Substitutions in a minibinder designed against streptomycin 3'-kinase

The binder covered a surface of streptomycin 3'-kinase from Actinomycetes made of short helices and loops, where exposed hydrophobic side chains lay among acidic and polar ones. It was an 89-residue helical minibinder that faced the target mainly with its second and third helices.

Target sequence: MFSTRTWTRVTSGESGAEVHRSPDGRQHAKSVPAAREAELAGERDRIAWLATTGVPGPTVVDWHVDEGGACLVTSTVEGVPADSVSAGTLRRAWPAIVELVGALHGLPAGDCPFSRDLAAMWAVARDVVARGAVNAAFLPVEQQSTPPAELLARLSAELETRLAQEPADTVVCHGDLCLPNIILTPDGSAVAGLIDLGRLGRADSHADLALLLTNARETWTSESEATAADEAFTDIDDDRRRFYLHLDPLTWG

Starting binder sequence: MDILDDIIEQLKKLLKIMRKLIKSIKDKGEYTDEDIDEYIEVRREVRFLRRQYREYVDEYGENKEIGELFREINRLMRQFRRILRKLSN

Predicted starting complex, target first:
Amino acid sequence: MFSTRTWTRVTSGESGAEVHRSPDGRQHAKSVPAAREAELAGERDRIAWLATTGVPGPTVVDWHVDEGGACLVTSTVEGVPADSVSAGTLRRAWPAIVELVGALHGLPAGDCPFSRDLAAMWAVARDVVARGAVNAAFLPVEQQSTPPAELLARLSAELETRLAQEPADTVVCHGDLCLPNIILTPDGSAVAGLIDLGRLGRADSHADLALLLTNARETWTSESEATAADEAFTDIDDDRRRFYLHLDPLTWG
Amino acid sequence: MDILDDIIEQLKKLLKIMRKLIKSIKDKGEYTDEDIDEYIEVRREVRFLRRQYREYVDEYGENKEIGELFREINRLMRQFRRILRKLSN
Repeated sequence: MFSTRTWTRVTSGESGAEVHRSPDGRQHAKSVPAAREAELAGERDRIAWLATTGVPGPTVVDWHVDEGGACLVTSTVEGVPADSVSAGTLRRAWPAIVELVGALHGLPAGDCPFSRDLAAMWAVARDVVARGAVNAAFLPVEQQSTPPAELLARLSAELETRLAQEPADTVVCHGDLCLPNIILTPDGSAVAGLIDLGRLGRADSHADLALLLTNARETWTSESEATAADEAFTDIDDDRRRFYLHLDPLTWG
Repeated sequence: MDILDDIIEQLKKLLKIMRKLIKSIKDKGEYTDEDIDEYIEVRREVRFLRRQYREYVDEYGENKEIGELFREINRLMRQFRRILRKLSN
């Protein structure tokens, strides 16, 4: 029987997922209750698929299911999360991050079996908002006192246009592309891999880029540095960037 | 300059708040509306301090200590949000 009794707990919670790290640090185990088994299996499948592509990330080591829930064991991506480094280190790593994102978005979309297209994201957002499950902590500062139904209504006015734009820019997206999910090599000069792949799928590239560029601004120390980092990505549509940035918080709940 | 010392003092205060929030939620495995409200206030204060600091950097250059403090508070805020997402989904 598989056991993590000698492993180090990384996160805990009675109502949520628990993450443990193996004694030698080479593996992680994520455990969820039975109600969340399908979600964890989807993460397993995405990790396994990405491992076939050459884009660096974890590998599936083991999978366990019993009456209490499911456990996914993966290899550790060795390194440091990109959100833990200085602006100077992030600036030096940025070309490698741009190259990795280009490699991910350049994968043949038809080979990816997972979809996270706008219609699907919209359905999730409608459900989360209808259940009153939007967490204000995820909203941009300017929106934290605005009712979620109003936020969704504002996006609804743009929805038809964004759906029409999507086919031309559909790529393999990470789905939660922010600095904590980008692991740099220990010296900070390269990307060791992407983690937290549970939302990976075909989507408009702006679903990834909106998150990455906005999240990175928390690290940059000047506007000129932030602008230069943004401009390393070409062909960003400001309206789509804003749309996907505002949609994302409504999909968690 | 007094402005830099004030930014340092305030960031250290906000770091203490964030560490307490993260520890409490991890130990309990749950959060309250009061936890969310306190986080939102920290985020608002960090945004105000960052704007003041960016204006300083544009004229006088970076301060290493303040840069490190912003990096750490931002990391704690991201960690807090990740914990909330896990508890919400």

All structures were computed, and each effect was inferred by comparing predicted interfaces rather than by measurement. Every round began from the baseline, the best design up to that point. Substituted residues belong to the binder, and the partners they touched belong to the target.

Round 1 made Arg81→Ile in helix 3, where the arginine had formed a salt bridge with the target's Glu218. Per the model, this probably boosted affinity, and the variant became the baseline. Ile81 lay against Ala137 and Phe138, while the binder's Arg54 gained a hydrogen bond to the Trp220 backbone. Covering that hydrophobic patch with a branched nonpolar side chain was probably worth more than the salt bridge, which would have competed with water.

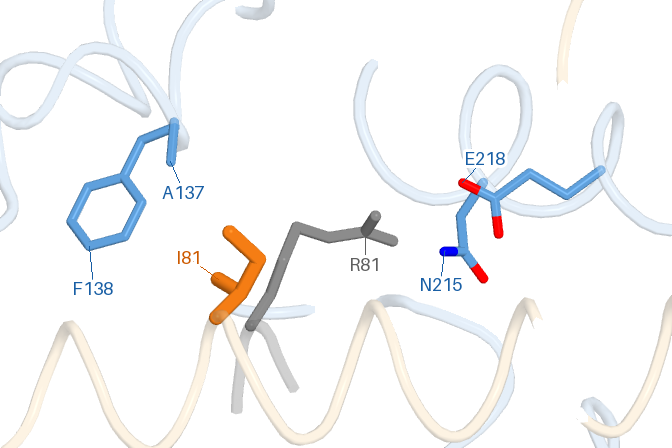
Arg81→Ile near Ala137, Phe138 and Glu218, with the old side chain gray, the new one orange and target residues blue. Dashes in these pictures mark polar contacts in a single prediction; only those that persist from model to model count as bonds in the text.

Round 2 tested Ile40→Lys in helix 2. The isoleucine had rested against the target's Ala136 and Gln144. The predicted effect was a large drop in affinity, and the baseline was kept. The model could no longer place the binder reliably, so no new contacts could be read. A charged, flexible lysine was probably a poor replacement for a compact side chain that excluded water.

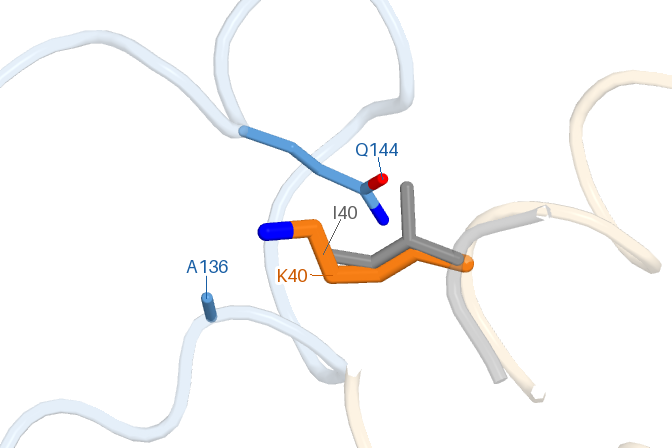
Ile40→Lys beside the target's Ala136 and Gln144.

Round 3 combined Arg78→Ser and Arg82→Lys in helix 3. Arg78 had touched Pro180 and formed salt bridges with Asp83 and Glu218. Arg82 had contacted Gly13 and Glu14, hydrogen-bonded to Asn181 and paired with Asp196. Once both substitutions were made, the modelled interaction was strengthened, and both were carried forward. Ser78 hydrogen-bonded to Asp83, Lys82 retained the Asn181 and Asp196 interactions, and the binder's Arg50 gained a salt bridge with Glu218. Smaller side chains may have eased crowding, although neither was tested alone.

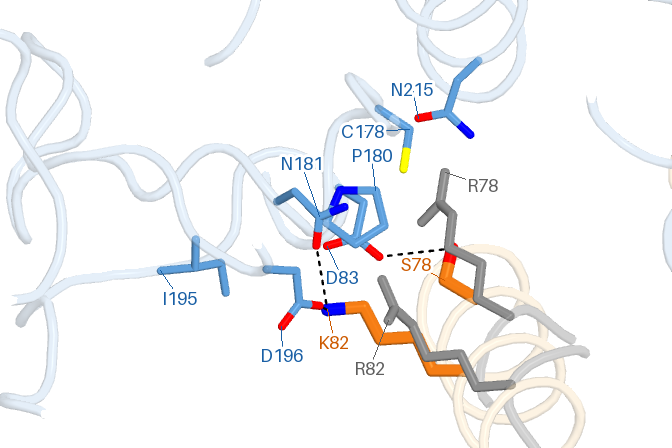
Arg78→Ser and Arg82→Lys near the target's Asp83, Pro180, Asn181 and Asp196.

Round 4 paired Arg43→Phe in helix 2 with Glu62→Ser in the following loop. Arg43 had lain against Val141 and hydrogen-bonded to the backbone of Ala137 and Leu139, while Glu62 had hydrogen-bonded to Thr221. Under these substitutions, the predicted interface became much weaker, and neither was kept. Phe43 still met Val141 but could not form those hydrogen bonds, and Ser62 had no consistent partner. Either loss of polar contact could have contributed.

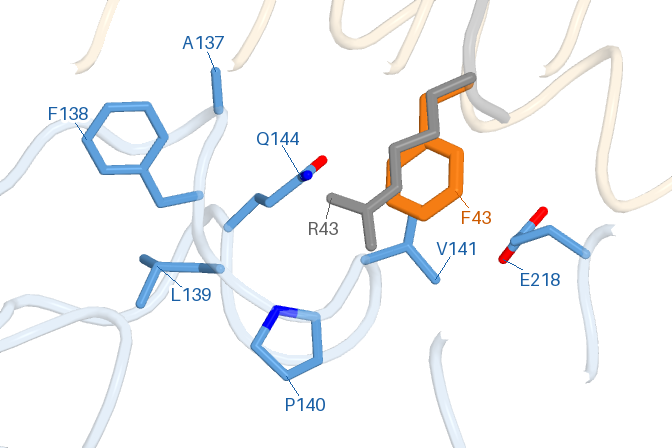
Arg43→Phe beside the target's Ala137, Leu139, Val141 and Gln144.

Round 5 introduced Arg50→Trp in helix 2 and Glu62→Leu. Arg50 had engaged both the side chain and backbone of Glu218, and Glu62 again started with its bond to Thr221. With this pair, expected affinity decreased sharply, leaving the baseline in place. Trp50 lay against Thr221, which Leu62 only grazed, and the binder's Arg54 lost its hydrogen bonds to the Arg217 and Trp220 backbones. Hydrophobic side chains probably suited this polar region poorly. Both variants lacking Glu62 had fared badly, suggesting a role for it without isolating one.

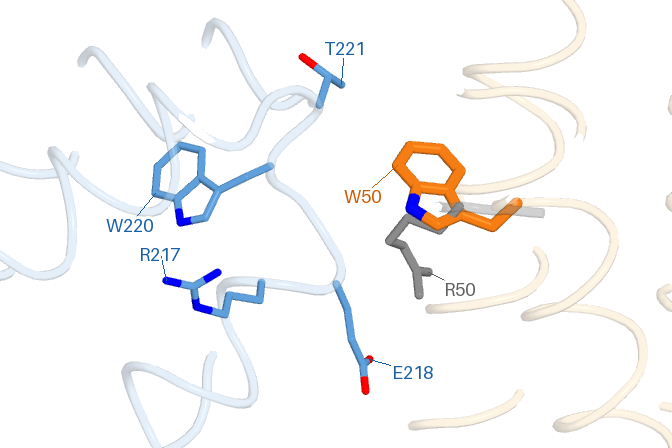
Arg50→Trp near the target's Arg217, Glu218, Trp220 and Thr221.

Round 6 made Arg54→Val in helix 2, with Arg71→Asn and Arg85→Asn in helix 3. Arg54 had bonded to the Arg217 and Trp220 backbones and paired with Glu223. Arg71 had lain along Ser84, Val85 and Ser86, and Arg85 had covered Phe138 and Trp252 while pairing with Asp176. Per the model, the combination probably lowered affinity greatly, and it was discarded. No dependable binding arrangement emerged. The shorter, neutral replacements presumably could not reproduce the arginines' reach and charge, but the individual costs were unresolved.

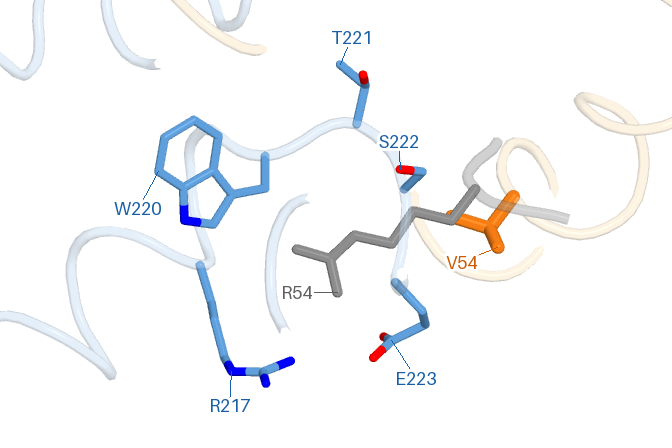
Arg54→Val laid onto the baseline's pose, near the target's Arg217, Trp220, Thr221 and Glu223.

Round 7 tested Arg44→Gln in helix 2 and Lys86→Arg in helix 3. Arg44 had leaned on Val141, and Lys86 had only brushed Thr11, Ser15 and Val19. These substitutions left predicted affinity essentially unchanged and were not adopted. Gln44 made slight contact with Val141 and Gln144, and Arg86 hydrogen-bonded to Thr11. Both positions were probably peripheral, or else a small gain offset a small loss.

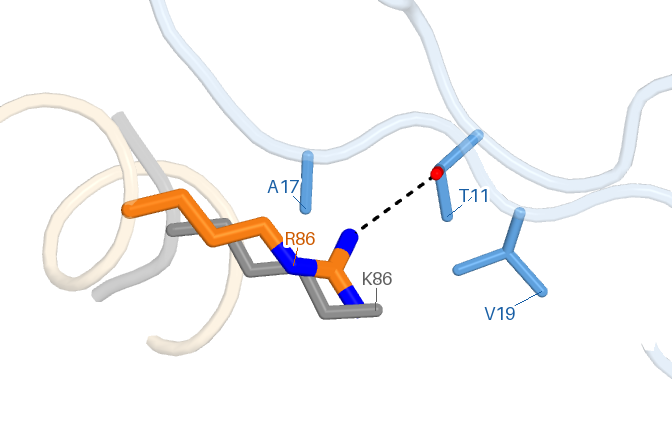
Lys86→Arg beside the target's Thr11, Ala17 and Val19.

Round 8 combined Asp27→Glu in helix 1, Arg43→Gln, and Asn89→Ser at the C terminus. Asp27 had no regular partner, Arg43 had touched Val141 and the Ala137 and Leu139 backbones, and Asn89 had skimmed Arg36, Glu39 and Gly253. Once these were made, the computed interaction was strengthened, giving a new baseline. Gln43 stayed against Val141 and hydrogen-bonded to Gln144, while Glu27 and Ser89 made little or no contact. The binder's Lys82 lost its salt bridge with Asp196. Position 43 was the most plausible contributor, though unproven, and its original backbone bonds were evidently dispensable.

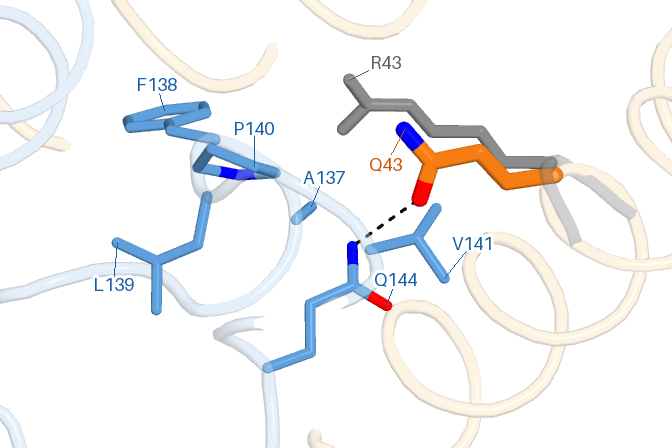
Arg43→Gln beside the target's Ala137, Leu139, Val141 and Gln144.

Round 9 made Gln43→His and Arg71→Val. Gln43 had contacted Val141 and Gln144, and Arg71 had rested on Val85 and Ser86. Under this pair, the modelled interface became stronger, and both entered the baseline. His43 preserved the glutamine's contacts, including the hydrogen bond. Val71 settled against Ser84 and Val85, and the binder's Leu87 came to rest on Ser15. Arg71 had formed no salt bridge, so a small hydrophobic side chain may have covered that loop more efficiently.

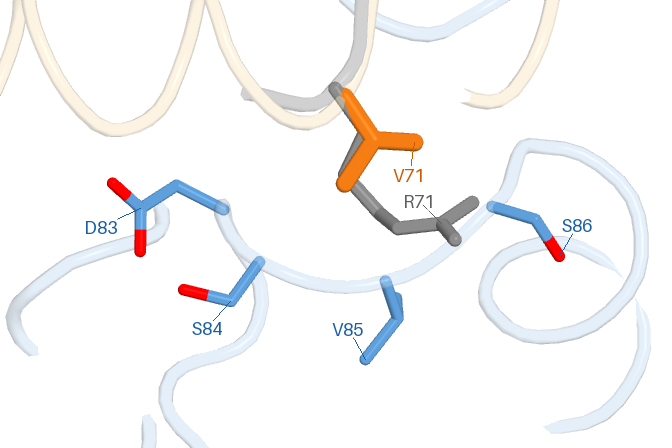
Arg71→Val beside the target's Asp83, Ser84, Val85 and Ser86.

Round 10 paired Ile36→Trp in helix 2 with Ser89→Tyr. Ile36 had sat against Ala137, whereas Ser89 had only grazed Arg36 and Glu39. With these substitutions, predicted affinity fell steeply, and the baseline stood. The binder's position on the target became uncertain. Tryptophan may have been too bulky for the space beside Ala137, although the terminal tyrosine could also have interfered.

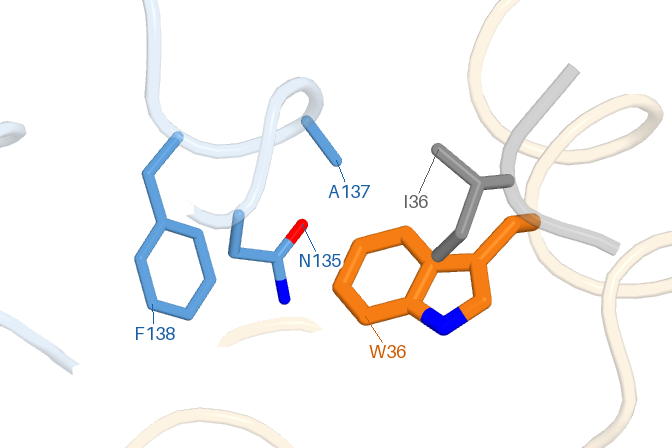
Ile36→Trp near the target's Asn135, Ala137 and Phe138.

Round 11 introduced Arg47→Gln and Asp58→Met in helix 2, with Leu84→Ile in helix 3. Arg47 had touched Val141 and paired with Glu142, Asp58 had brushed Ser222, and Leu84 had lain against Phe138. Per the model, the set probably did not alter affinity appreciably, and it was not retained. Gln47 kept the Val141 contact without the salt bridge, Met58 had no stable partner, and Ile84 still met Phe138. Preserving the nonpolar contacts appeared to be sufficient.

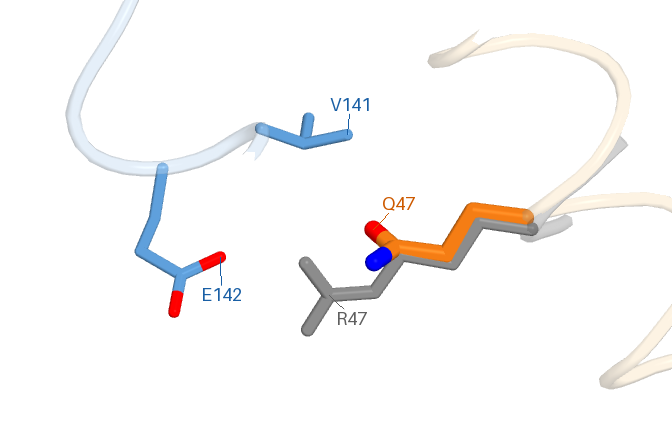
Arg47→Gln beside the target's Val141 and Glu142.

Round 12 tested Lys26→Gly in helix 1 and His43→Gln. Lys26 had by then only a marginal contact with Ser12, and His43 had engaged Val141 and Gln144. The pair kept expected affinity about level, so the baseline was unchanged. Gly26 lay loosely near Glu14, and Gln43 reproduced the histidine's contacts. The two residues seemed interchangeable at position 43, which pointed indirectly to Val71 as the source of the gain in round 9.

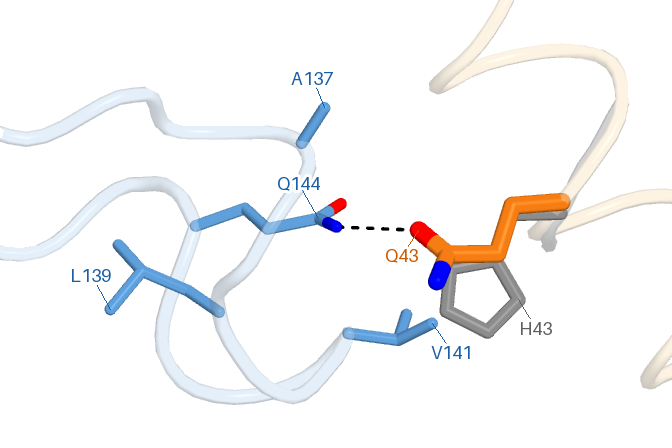
His43→Gln beside the target's Ala137, Leu139, Val141 and Gln144.

Round 13 combined His43→Gln with Ser88→Gln at the end of helix 3. His43 again started against Val141 and Gln144, and Ser88 had lightly touched Asn135 and Gly253. Once both were made, the predicted interaction was preserved much as in the baseline, which was retained. Gln43 behaved as before. Gln88 hydrogen-bonded to Asn135 and the Ala133 backbone and lay against Phe138. These added contacts brought no clear benefit, perhaps because ordering and desolvating a flexible side chain offset them.

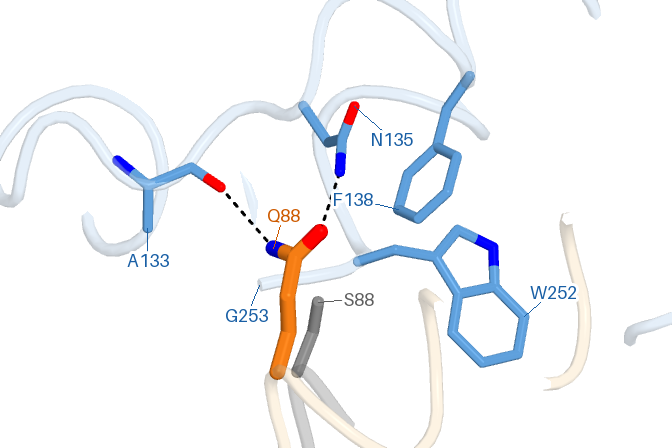
Ser88→Gln near the target's Ala133, Asn135 and Phe138.

Round 14 repeated Arg44→Gln and Lys86→Arg on the newer baseline. Arg44 had been only loosely near Val141 and Gln144, as had Lys86 near Thr11, Ser15 and Val19. Under this pair, the computed interface became neither clearly stronger nor weaker, and neither substitution was kept. Gln44 remained marginal, and Arg86 rested on Thr11 without a hydrogen bond. The target's Ser15 lost its contact with Leu87 but bonded to the binder's backbone at Gly29. This edge of the interface appeared to tolerate small rearrangements.

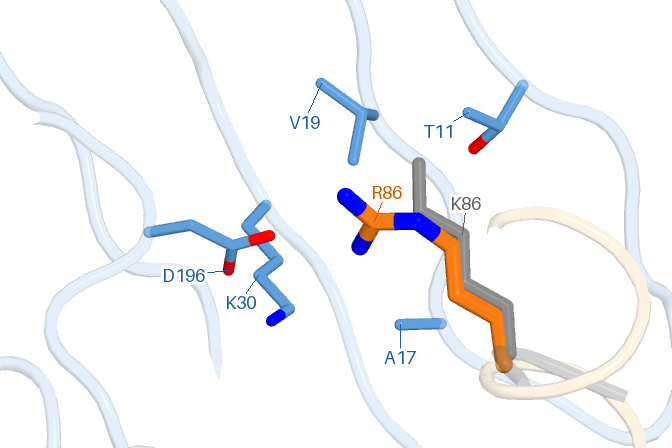
Lys86→Arg near the target's Thr11, Ala17, Val19 and Asp196.

Round 15 made Tyr39→His and Asp58→Glu, both in helix 2. Tyr39 had lain against Ala137, and Asp58 had skimmed Ser222. With these substitutions, predicted affinity decreased, and the variant was set aside. His39 still met Ala137, Glu58 brushed Ser222 and Glu223, and the binder's Leu87 left Ser15. The contacts did not clearly explain the decline. A smaller, more polar ring may have covered Ala137 less well, or the longer acid may have been repelled by Glu223.

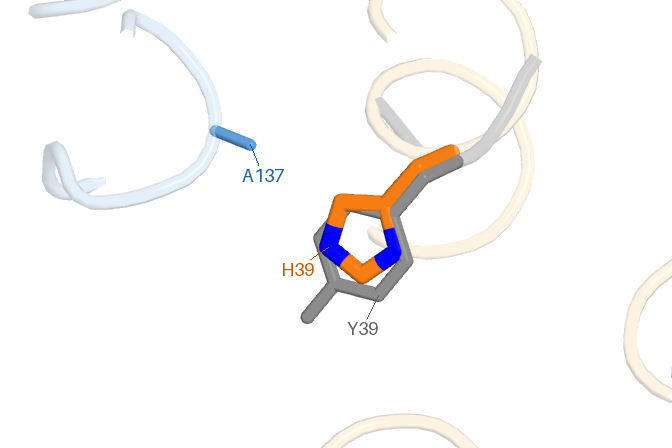
Tyr39→His beside the target's Ala137.

Round 16 paired Arg47→Ala with Ser88→Gln. Arg47 had contacted Val141 and Glu142, and Ser88 had grazed Asn135 and Gly253. Per the model, the pair probably left affinity about the same, and it was not carried forward. Ala47 lost the salt bridge and most of the Val141 contact, Gln88 again reached Ala133, Asn135 and Phe138, and Leu87 again left Ser15. Together with round 11, this suggested that the Glu142 salt bridge contributed little, although Gln88 might have compensated here.

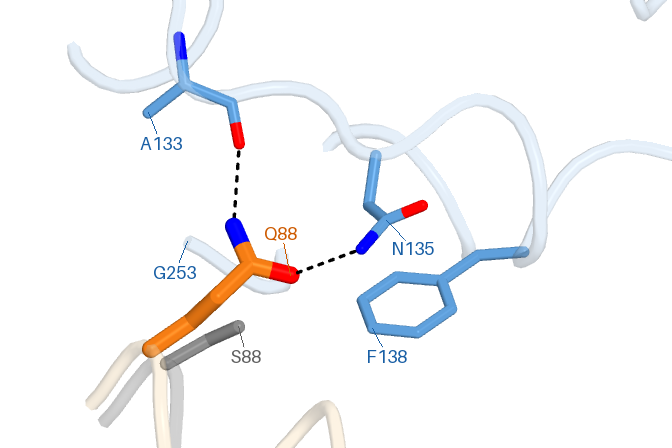
Ser88→Gln near the target's Ala133, Asn135, Phe138 and Gly253.

The best design overall was the round 9 variant, whose interface was confidently modelled and predicted to be far better than the starting one. It carried Asp27→Glu, Arg43→His, Arg71→Val, Arg78→Ser, Arg81→Ile, Arg82→Lys and Asn89→Ser.

Final binder sequence: MDILDDIIEQLKKLLKIMRKLIKSIKEKGEYTDEDIDEYIEVHREVRFLRRQYREYVDEYGENKEIGELFVEINRLMSQFIKILRKLSS

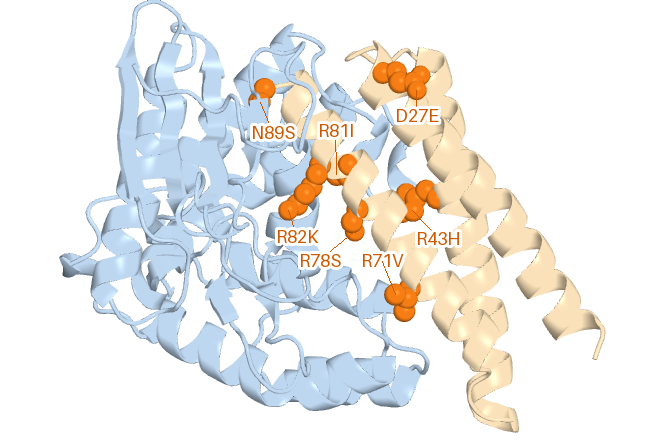
The final complex, with the target pale blue, the binder pale orange and side chains that differ from the start shown as orange spheres.

The predictions favored a binder that covered the target's Ala136, Ala137 and Phe138 with nonpolar side chains: isoleucine at binder positions 36, 40 and 81, tyrosine at 39, and leucine or isoleucine at 84. Positions 40 and 81 had the firmest support, having been changed singly. Position 43 suited histidine or glutamine, which could touch Val141 while hydrogen-bonding to Gln144. Valine at 71 against Ser84 and Val85 was favored, as was the pairing of Ser78 with Lys82.

The predictions also favored retaining the binder's Arg50, Arg54 and Glu62 against the polar stretch from Arg217 to Glu223, and Arg85 against Phe138, Trp252 and Asp176, although these were only replaced in combinations. Binder positions 26, 44, 47, 86 and 88 tolerated the changes tried without clear benefit. The changes to avoid were lysine at 40 and, less certainly, large aromatics at 36, 43, 50 or 89, histidine at 39 together with glutamate at 58, and removal of the polar contacts around Thr221.